Student: What surface does the binder cover on this target, a SnoaL-like domain-containing protein from Actinomycetes?

The target sequence is: MARLERVEAELALQRLAHNYCVAADGRDLPLWRSVWASEAVWETSADPDYIFTGIDAICVAVQRQWETFPVMQHGTVNQVLDIGSGSATGRCDVIIHVQLPDGGWITGGGTYEDRYERSDSGWRIGRRRVTAAFDLGPLSEVRP

The starting nanobody is: EVQLVESGGGLVQAGGSLRLSCVASGITEPLKVVAWYRQPPGNERDWVATIVDDEVRYADSVKGRFTVSRDNAKNTLYLQMNSLEPEDTATYYCWDYRRIIWGQGTLVTVSS

Co-folded model of the target and the binder:
């Protein structure tokens, strides 16, 4: 693998992490679809009911979040990748601010454990698994 | 299969008290962010209270009368309702924000 090809893969995989956050927070369904492989698995919890298989289920799941939470903001950092030929694995940390339906706020976070796939259309997330999830109390009780 | 089941509803006279329970089953992690909502007959669901860890926020209409507590060993959330008024008549639901699931509801009727 040429050095340029590896650098391009690194940048593309970083862009996937960005686009996941931008699409989720901006309610951008076309961009959200572009992040995932067609047979991808999104594991939002270890519970089988919260493992979404296939792009259609993943899109339904995020739309449910959009219907529930007035505002979300995701930030990912500390991406570490292991890039092979046609596939890759990686991890990053996430920090989330979420507005609840009652108008209150929480901060949460965790770790994404990822598998990536390369196709003719570029790199996609093949599996994203949330681990080490946590929440912090509501921030809305702070007055100016 | 993850389920939330509310219980403890019933008929009570104004000024009375009830304690509702919300029991979670099929979970591998404790309930962390849970809300109580209520739906008066013929109306939309109204927010009642939200608990995040040890902190609870209450709607103004129930503050001082309702108290939320939990028993993590039993995966159970409680809503203690005191000084009940006829306008508290509603079906009460618990809601787990992490899992985005509702319970089936328990009916509370407060007679004047």
């Amino acid at each position: 693998m040429a050095r340029l090809e590896r650098v391009e893969a690194e940048l593309a995989l970083q862009r996937l992490a960005h686009n996941y956050c931008v699409a989720a927070d901006g309610r951008d369904l076309p961009l959200w679809r572009s992040v995932w492989a067609s047979e991808a698995v999104w594991e939002t919890s270890a519970d089988p009911d919260y493992i979404f298989t296939g792009i259609d289920a993943i899109c339904v799941a995020v739309q449910r979040q959009w219907e529930t939470f007035p505002v979300m903001q995701h930030g990912t950092v500390n991406q570490v990748l292991d890039i092979g030929s046609g596939s890759a694995t990686g991890r990053c940390d996430v920090i989330i601010h979420v507005q609840l339906p009652d108008g209150g706020w929480i901060t949460g976070g965790g770790t994404y454990e990822d598998r990536y796939e390369r196709s003719d259309s570029g790199w996609r997330i093949g599996r994203r698994r949330v681990t080490a999830a946590f929440d912090l109390g509501p921030l809305s009780e702070v007055r100016p | 299969e993850v389920q939330l089941v509310e219980s403890g509803g019933g008929l009570v006279q104004a000024g009375g008290s009830l304690r509702l329970s919300c029991v979670a089953s099929g979970i591998t992690e404790p309930l962390k962010v849970v809300a109580w909502y209520r739906q008066p007959p013929g109306n939309e669901r109204d927010w009642v209270a939200t608990i995040v860890d040890d902190e609870v926020r209450y709607a103004d209409s129930v503050k001082g009368r309702f108290t939320v507590s939990r028993d993590n060993a039993k995966n159970t959330l409680y809503l203690q309702m005191n000084s009940l008024e006829p306008e508290d008549t509603a079906t009460y639901y618990c809601w787990d924000y992490r899992r985005i699931i509702w319970g089936q509801g328990t009916l509370v009727t407060v007679s004047s």

Tutor: It covers a target loop from S45 to Y50, a helical stretch around R64 to F69, and strands and loops around V98 to G108 and A133 to E141. Numbering is sequential along each chain, with no antibody scheme. All structures and outcomes here are computed predictions, with nothing measured in an assay.

Student: The first step changes the nanobody's CDR3. How does I100V fare?

Tutor: Predicted affinity decreases. Isoleucine rests against target R64, Q65, T68 and F69, while valine keeps only T68 and F69. It is probably too short to span the helix face.

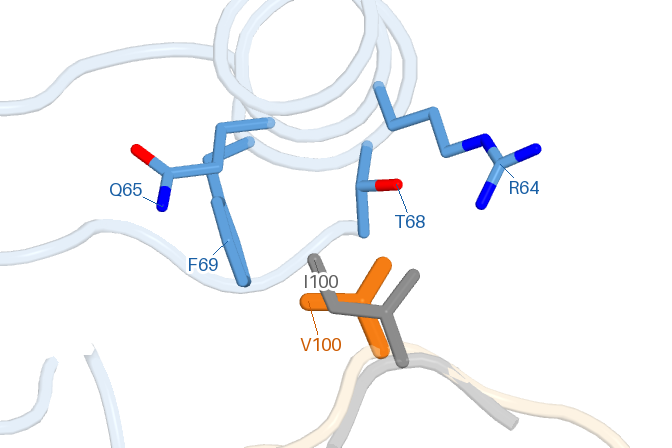
I100V near target R64, Q65, T68 and F69, with the old side chain gray, the new orange and the target blue. In every panel, a dashed line is a polar contact in that particular model; the text goes by what most predictions agree on, which may be fewer bonds.

Student: What about R98Y, in the same loop?

Tutor: The calculation disfavors it. Arginine forms a salt bridge with target D135 and a hydrogen bond to the F134 backbone. Tyrosine hydrogen-bonds to D135, but apparently cannot make up for the lost charge and backbone bond.

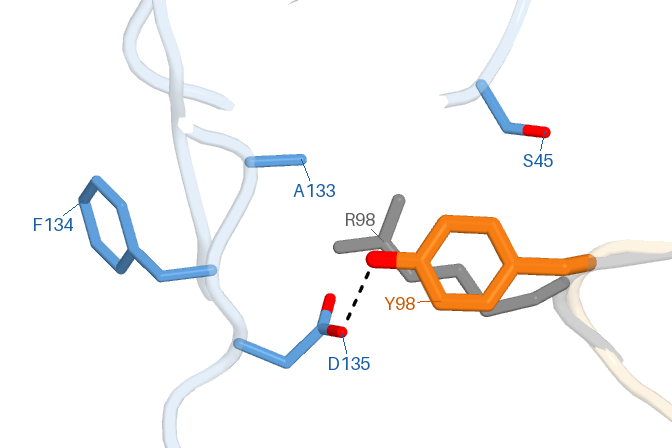
R98Y beside target A133, F134 and D135.

Student: And E55T, in CDR2?

Tutor: The predicted effect is positive, so it enters the working design. Both residues only graze target P138, which explains little. Elsewhere, binder E29, K32 and V52 gain contacts with target A46, A133 and L136, respectively. Removing a negative charge near an acidic surface may help.

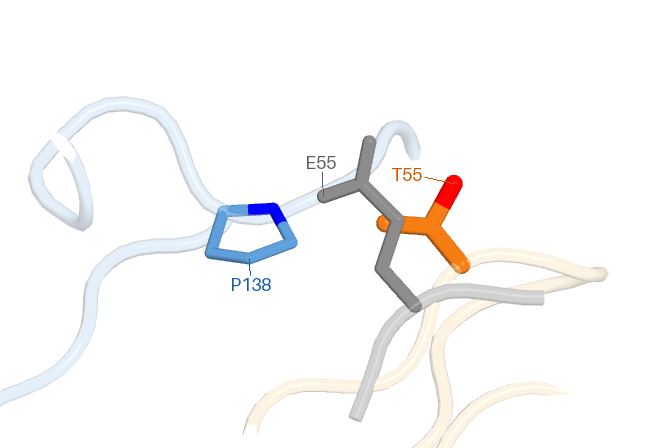
E55T beside target P138.

Student: What does I27L do in CDR1?

Tutor: Predicted affinity is essentially unchanged, and I27 stays. These similarly sized hydrophobic residues both just brush target D47.

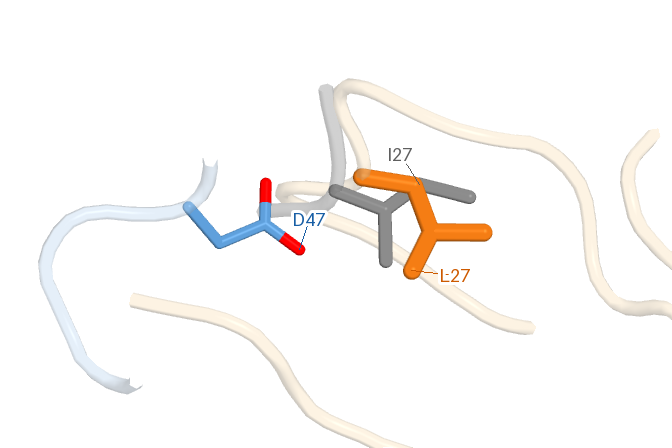
I27L beside target D47.

Student: And K32R, further along CDR1?

Tutor: It is superior by the score and is carried forward. Lysine hydrogen-bonds to the target's A133 backbone, whereas arginine lies against A133 and F134 and forms a salt bridge with D135. Its broad charged tip plausibly suits that carboxylate. Binder E29 also gains a hydrogen bond to target S45, though binder W95 and Y97 leave F69.

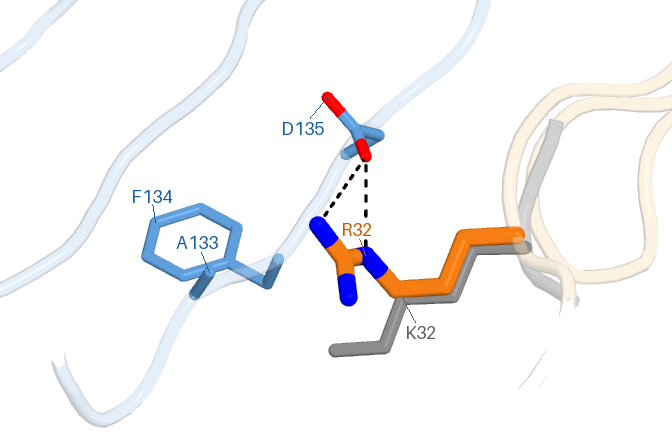
K32R with target A133, F134 and D135.

Student: Back in CDR3, what happens with Y97D?

Tutor: The predicted effect is strongly negative. In the working design, tyrosine sits against target L100 and P101 and hydrogen-bonds to D102. The aspartate variant cannot be placed reliably, so its contacts are unknown. Trading a ring for a negative charge near D102 and D135 is a likely cause.

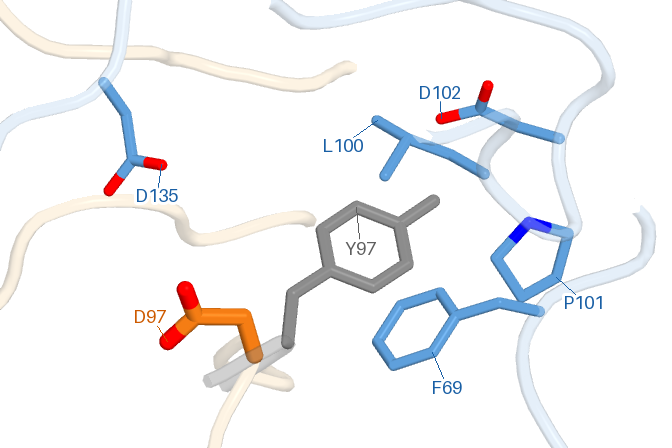
Y97D laid onto the earlier design's pose, near target L100, P101, D102 and D135.

Student: How about Y97W?

Tutor: It is inferior by the score. Tryptophan reaches target F69, V98, L100, I106 and D135, hydrogen-bonding to the last, but gives up P101 and D102. Binder E29, R32 and V52 also lose some packing, so the larger ring may disturb the overall fit.

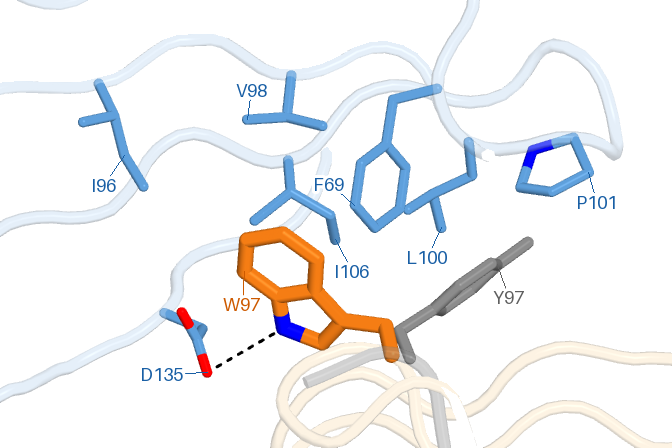
Y97W among target F69, V98, L100, I106 and D135.

Student: What comes of T55S in CDR2?

Tutor: The predicted effect is neutral, and T55 remains. Threonine by now leans on target E141, while serine merely skims P138. That E141 contact seems to matter little.

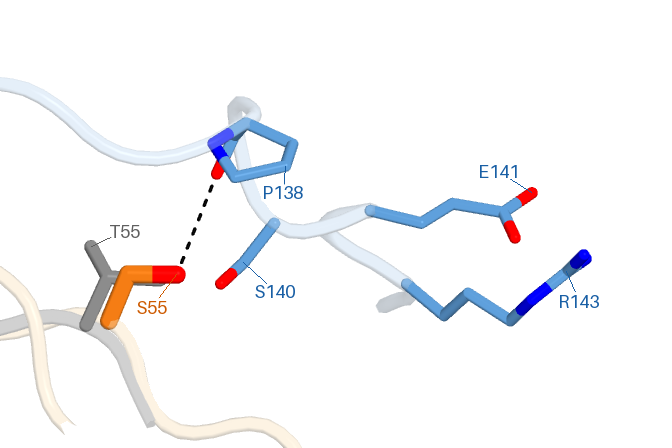
T55S near target P138 and E141.

Student: And I100L in CDR3?

Tutor: Predicted affinity decreases. Leucine keeps the backbone hydrogen bond that I100 now makes to target R64, and still touches R64 and T68, but trades Q65 for F69. The two residues are the same size, so their branching probably makes the difference.

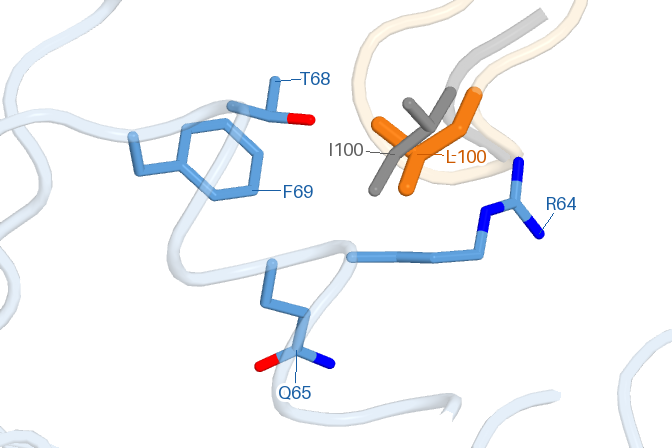
I100L against target R64, Q65, T68 and F69.

Student: What about its neighbor, with I101V?

Tutor: The calculation has no real preference, so I101 stays. Either side chain has only glancing contact with target Y50.

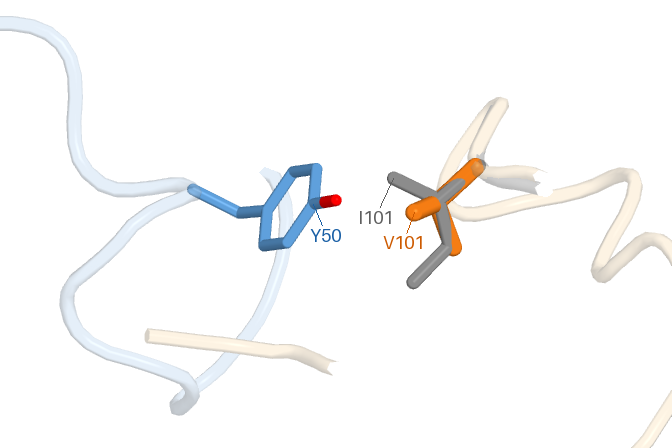
I101V beside target Y50.

Student: How does R99L do, also in CDR3?

Tutor: The calculation strongly disfavors it. Leucine preserves the packing and backbone hydrogen bond with target Y50, but cannot form the salt bridge arginine now has with D47. Binder E29 also loses contacts with target S45 and A46, suggesting that the bridge steadies the grip on this loop.

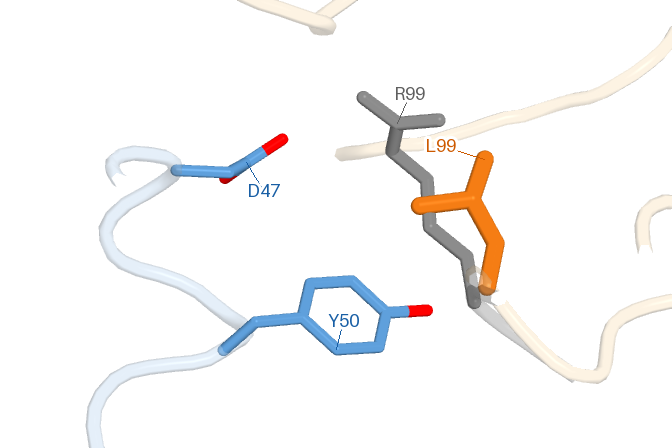
R99L with target D47 and Y50.

Student: And R99W?

Tutor: Predicted affinity decreases sharply. Tryptophan covers target S45, D47 and Y50, yet the salt bridge is gone, as are hydrogen bonds from binder V2 to D49 and binder T28 to D47. Both replacements point to a need for positive charge here.

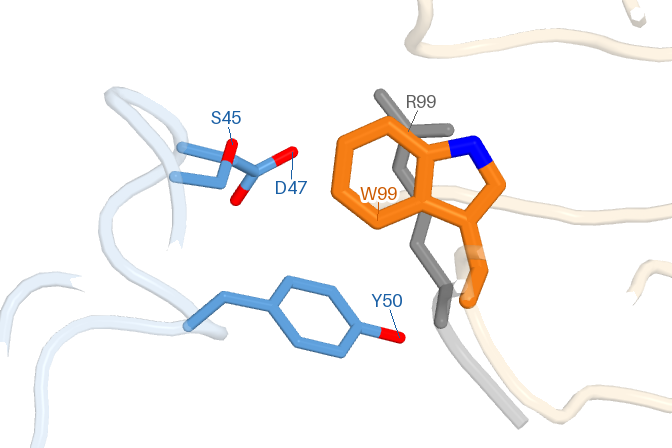
R99W with target S45, D47 and Y50.

Student: What is the result of R57M, in CDR2?

Tutor: The predicted effect is negative. Arginine pairs with target D102, whereas uncharged methionine settles against P138. Binder Y97 also loses its hydrogen bond to D102, so a weaker hold on that aspartate is the likely cost.

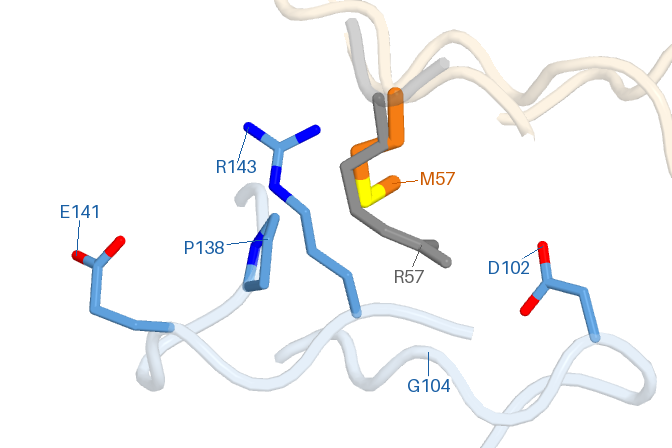
R57M near target D102 and P138.

Student: What does I100N do in CDR3?

Tutor: It is far inferior by the score. Asparagine touches and hydrogen-bonds to target T68, but loses R64 and Q65. Valine, leucine and asparagine all give up Q65, which suggests that isoleucine's shape and nonpolar surface suit this helix particularly well.

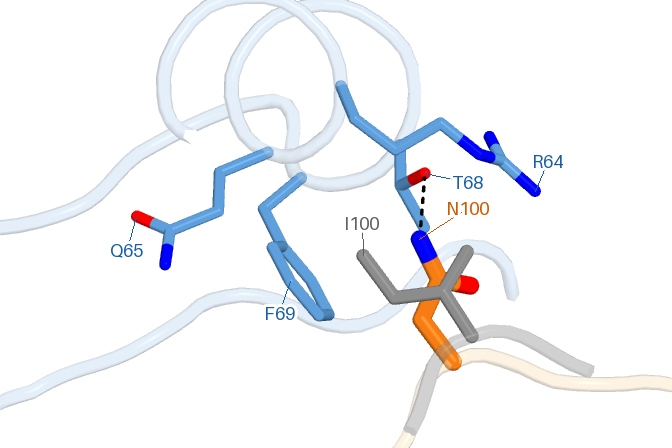
I100N near target R64, Q65, T68 and F69.

Student: And T28Y, in CDR1?

Tutor: The calculation favors it, and it joins the working design. Tyrosine gives up threonine's side-chain hydrogen bond to target D47, keeps the backbone one, and spreads over A46, D47 and P48. That broader packing seems to outweigh the lost bond, along with one from binder E29 to target S45.

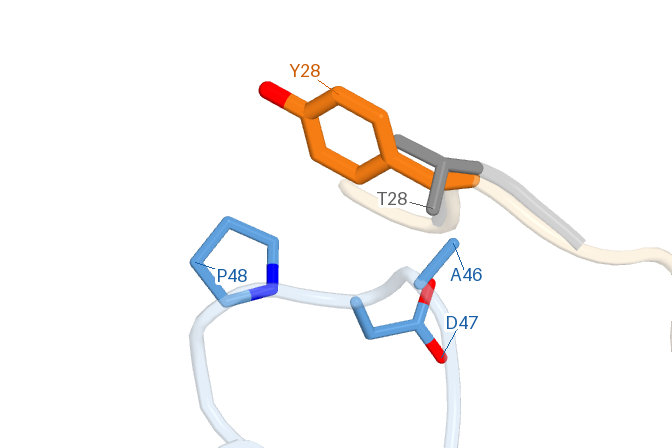
T28Y with target A46, D47 and P48.

Student: How does V33I fare in that loop?

Tutor: It is inferior by the score. Valine nestles against target L100, I106 and D135, but isoleucine retains only D135. The space may be too tight for another carbon.

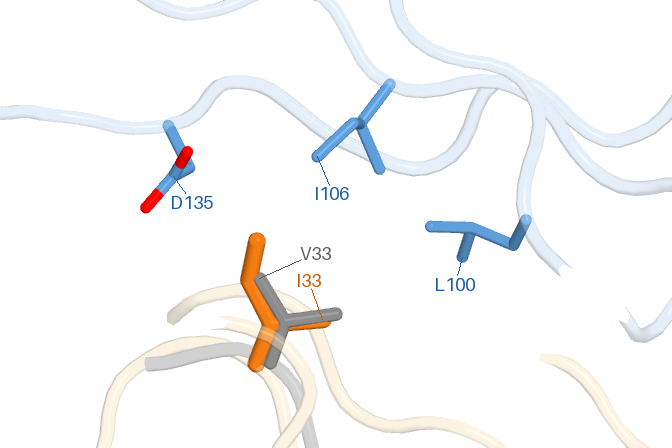
V33I near target L100, I106 and D135.

Student: And I27Q, also in CDR1?

Tutor: The predicted effect is negative and large. Isoleucine hardly meets target D47 and glutamine has no lasting target contact, so direct contacts cannot explain it. However, binder Y28 loses its backbone bond to D47, and E29 and R32 lose packing on target A46 and A133. Since leucine is tolerated, a hydrophobic residue here may support the shape of CDR1.

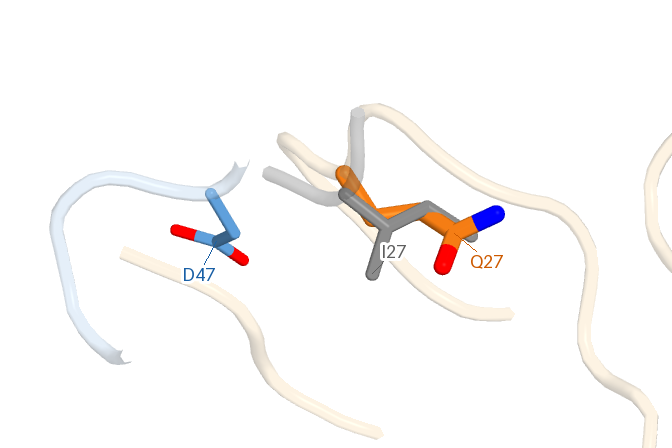
I27Q beside target D47.

Student: Which design comes out best overall?

Tutor: The one carrying E55T, K32R and T28Y. It is far superior to the start by the score, and its interface is predicted with confidence.

Its sequence is: EVQLVESGGGLVQAGGSLRLSCVASGIYEPLRVVAWYRQPPGNERDWVATIVDDTVRYADSVKGRFTVSRDNAKNTLYLQMNSLEPEDTATYYCWDYRRIIWGQGTLVTVSS

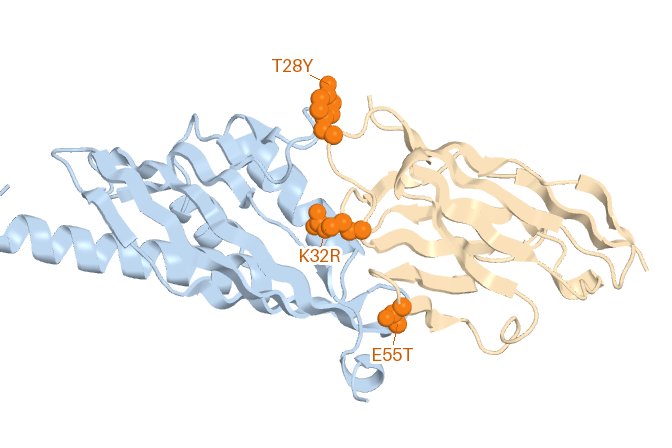
The final complex, with the target pale blue, the binder pale orange and the changed side chains as orange spheres.

Student: What does this target want from a binder?

Tutor: The predictions favor arginines facing its aspartates: binder R32 and R98 at D135, R57 at D102, and R99 at D47. Around these they favor well-fitted packing, with binder Y28 over target A46 to P48, V33 against L100 and I106, Y97 by L100, P101 and D102, and I100 along the helix at R64, Q65 and T68. Binder position 27 does best with a hydrophobic residue, and 55 with a small, uncharged one.

They disfavor removing those positive charges, putting aspartate at binder position 97, or placing polar amides at 27 or 100. Extra bulk at 33 or 97 is also disfavored, even where it adds contacts.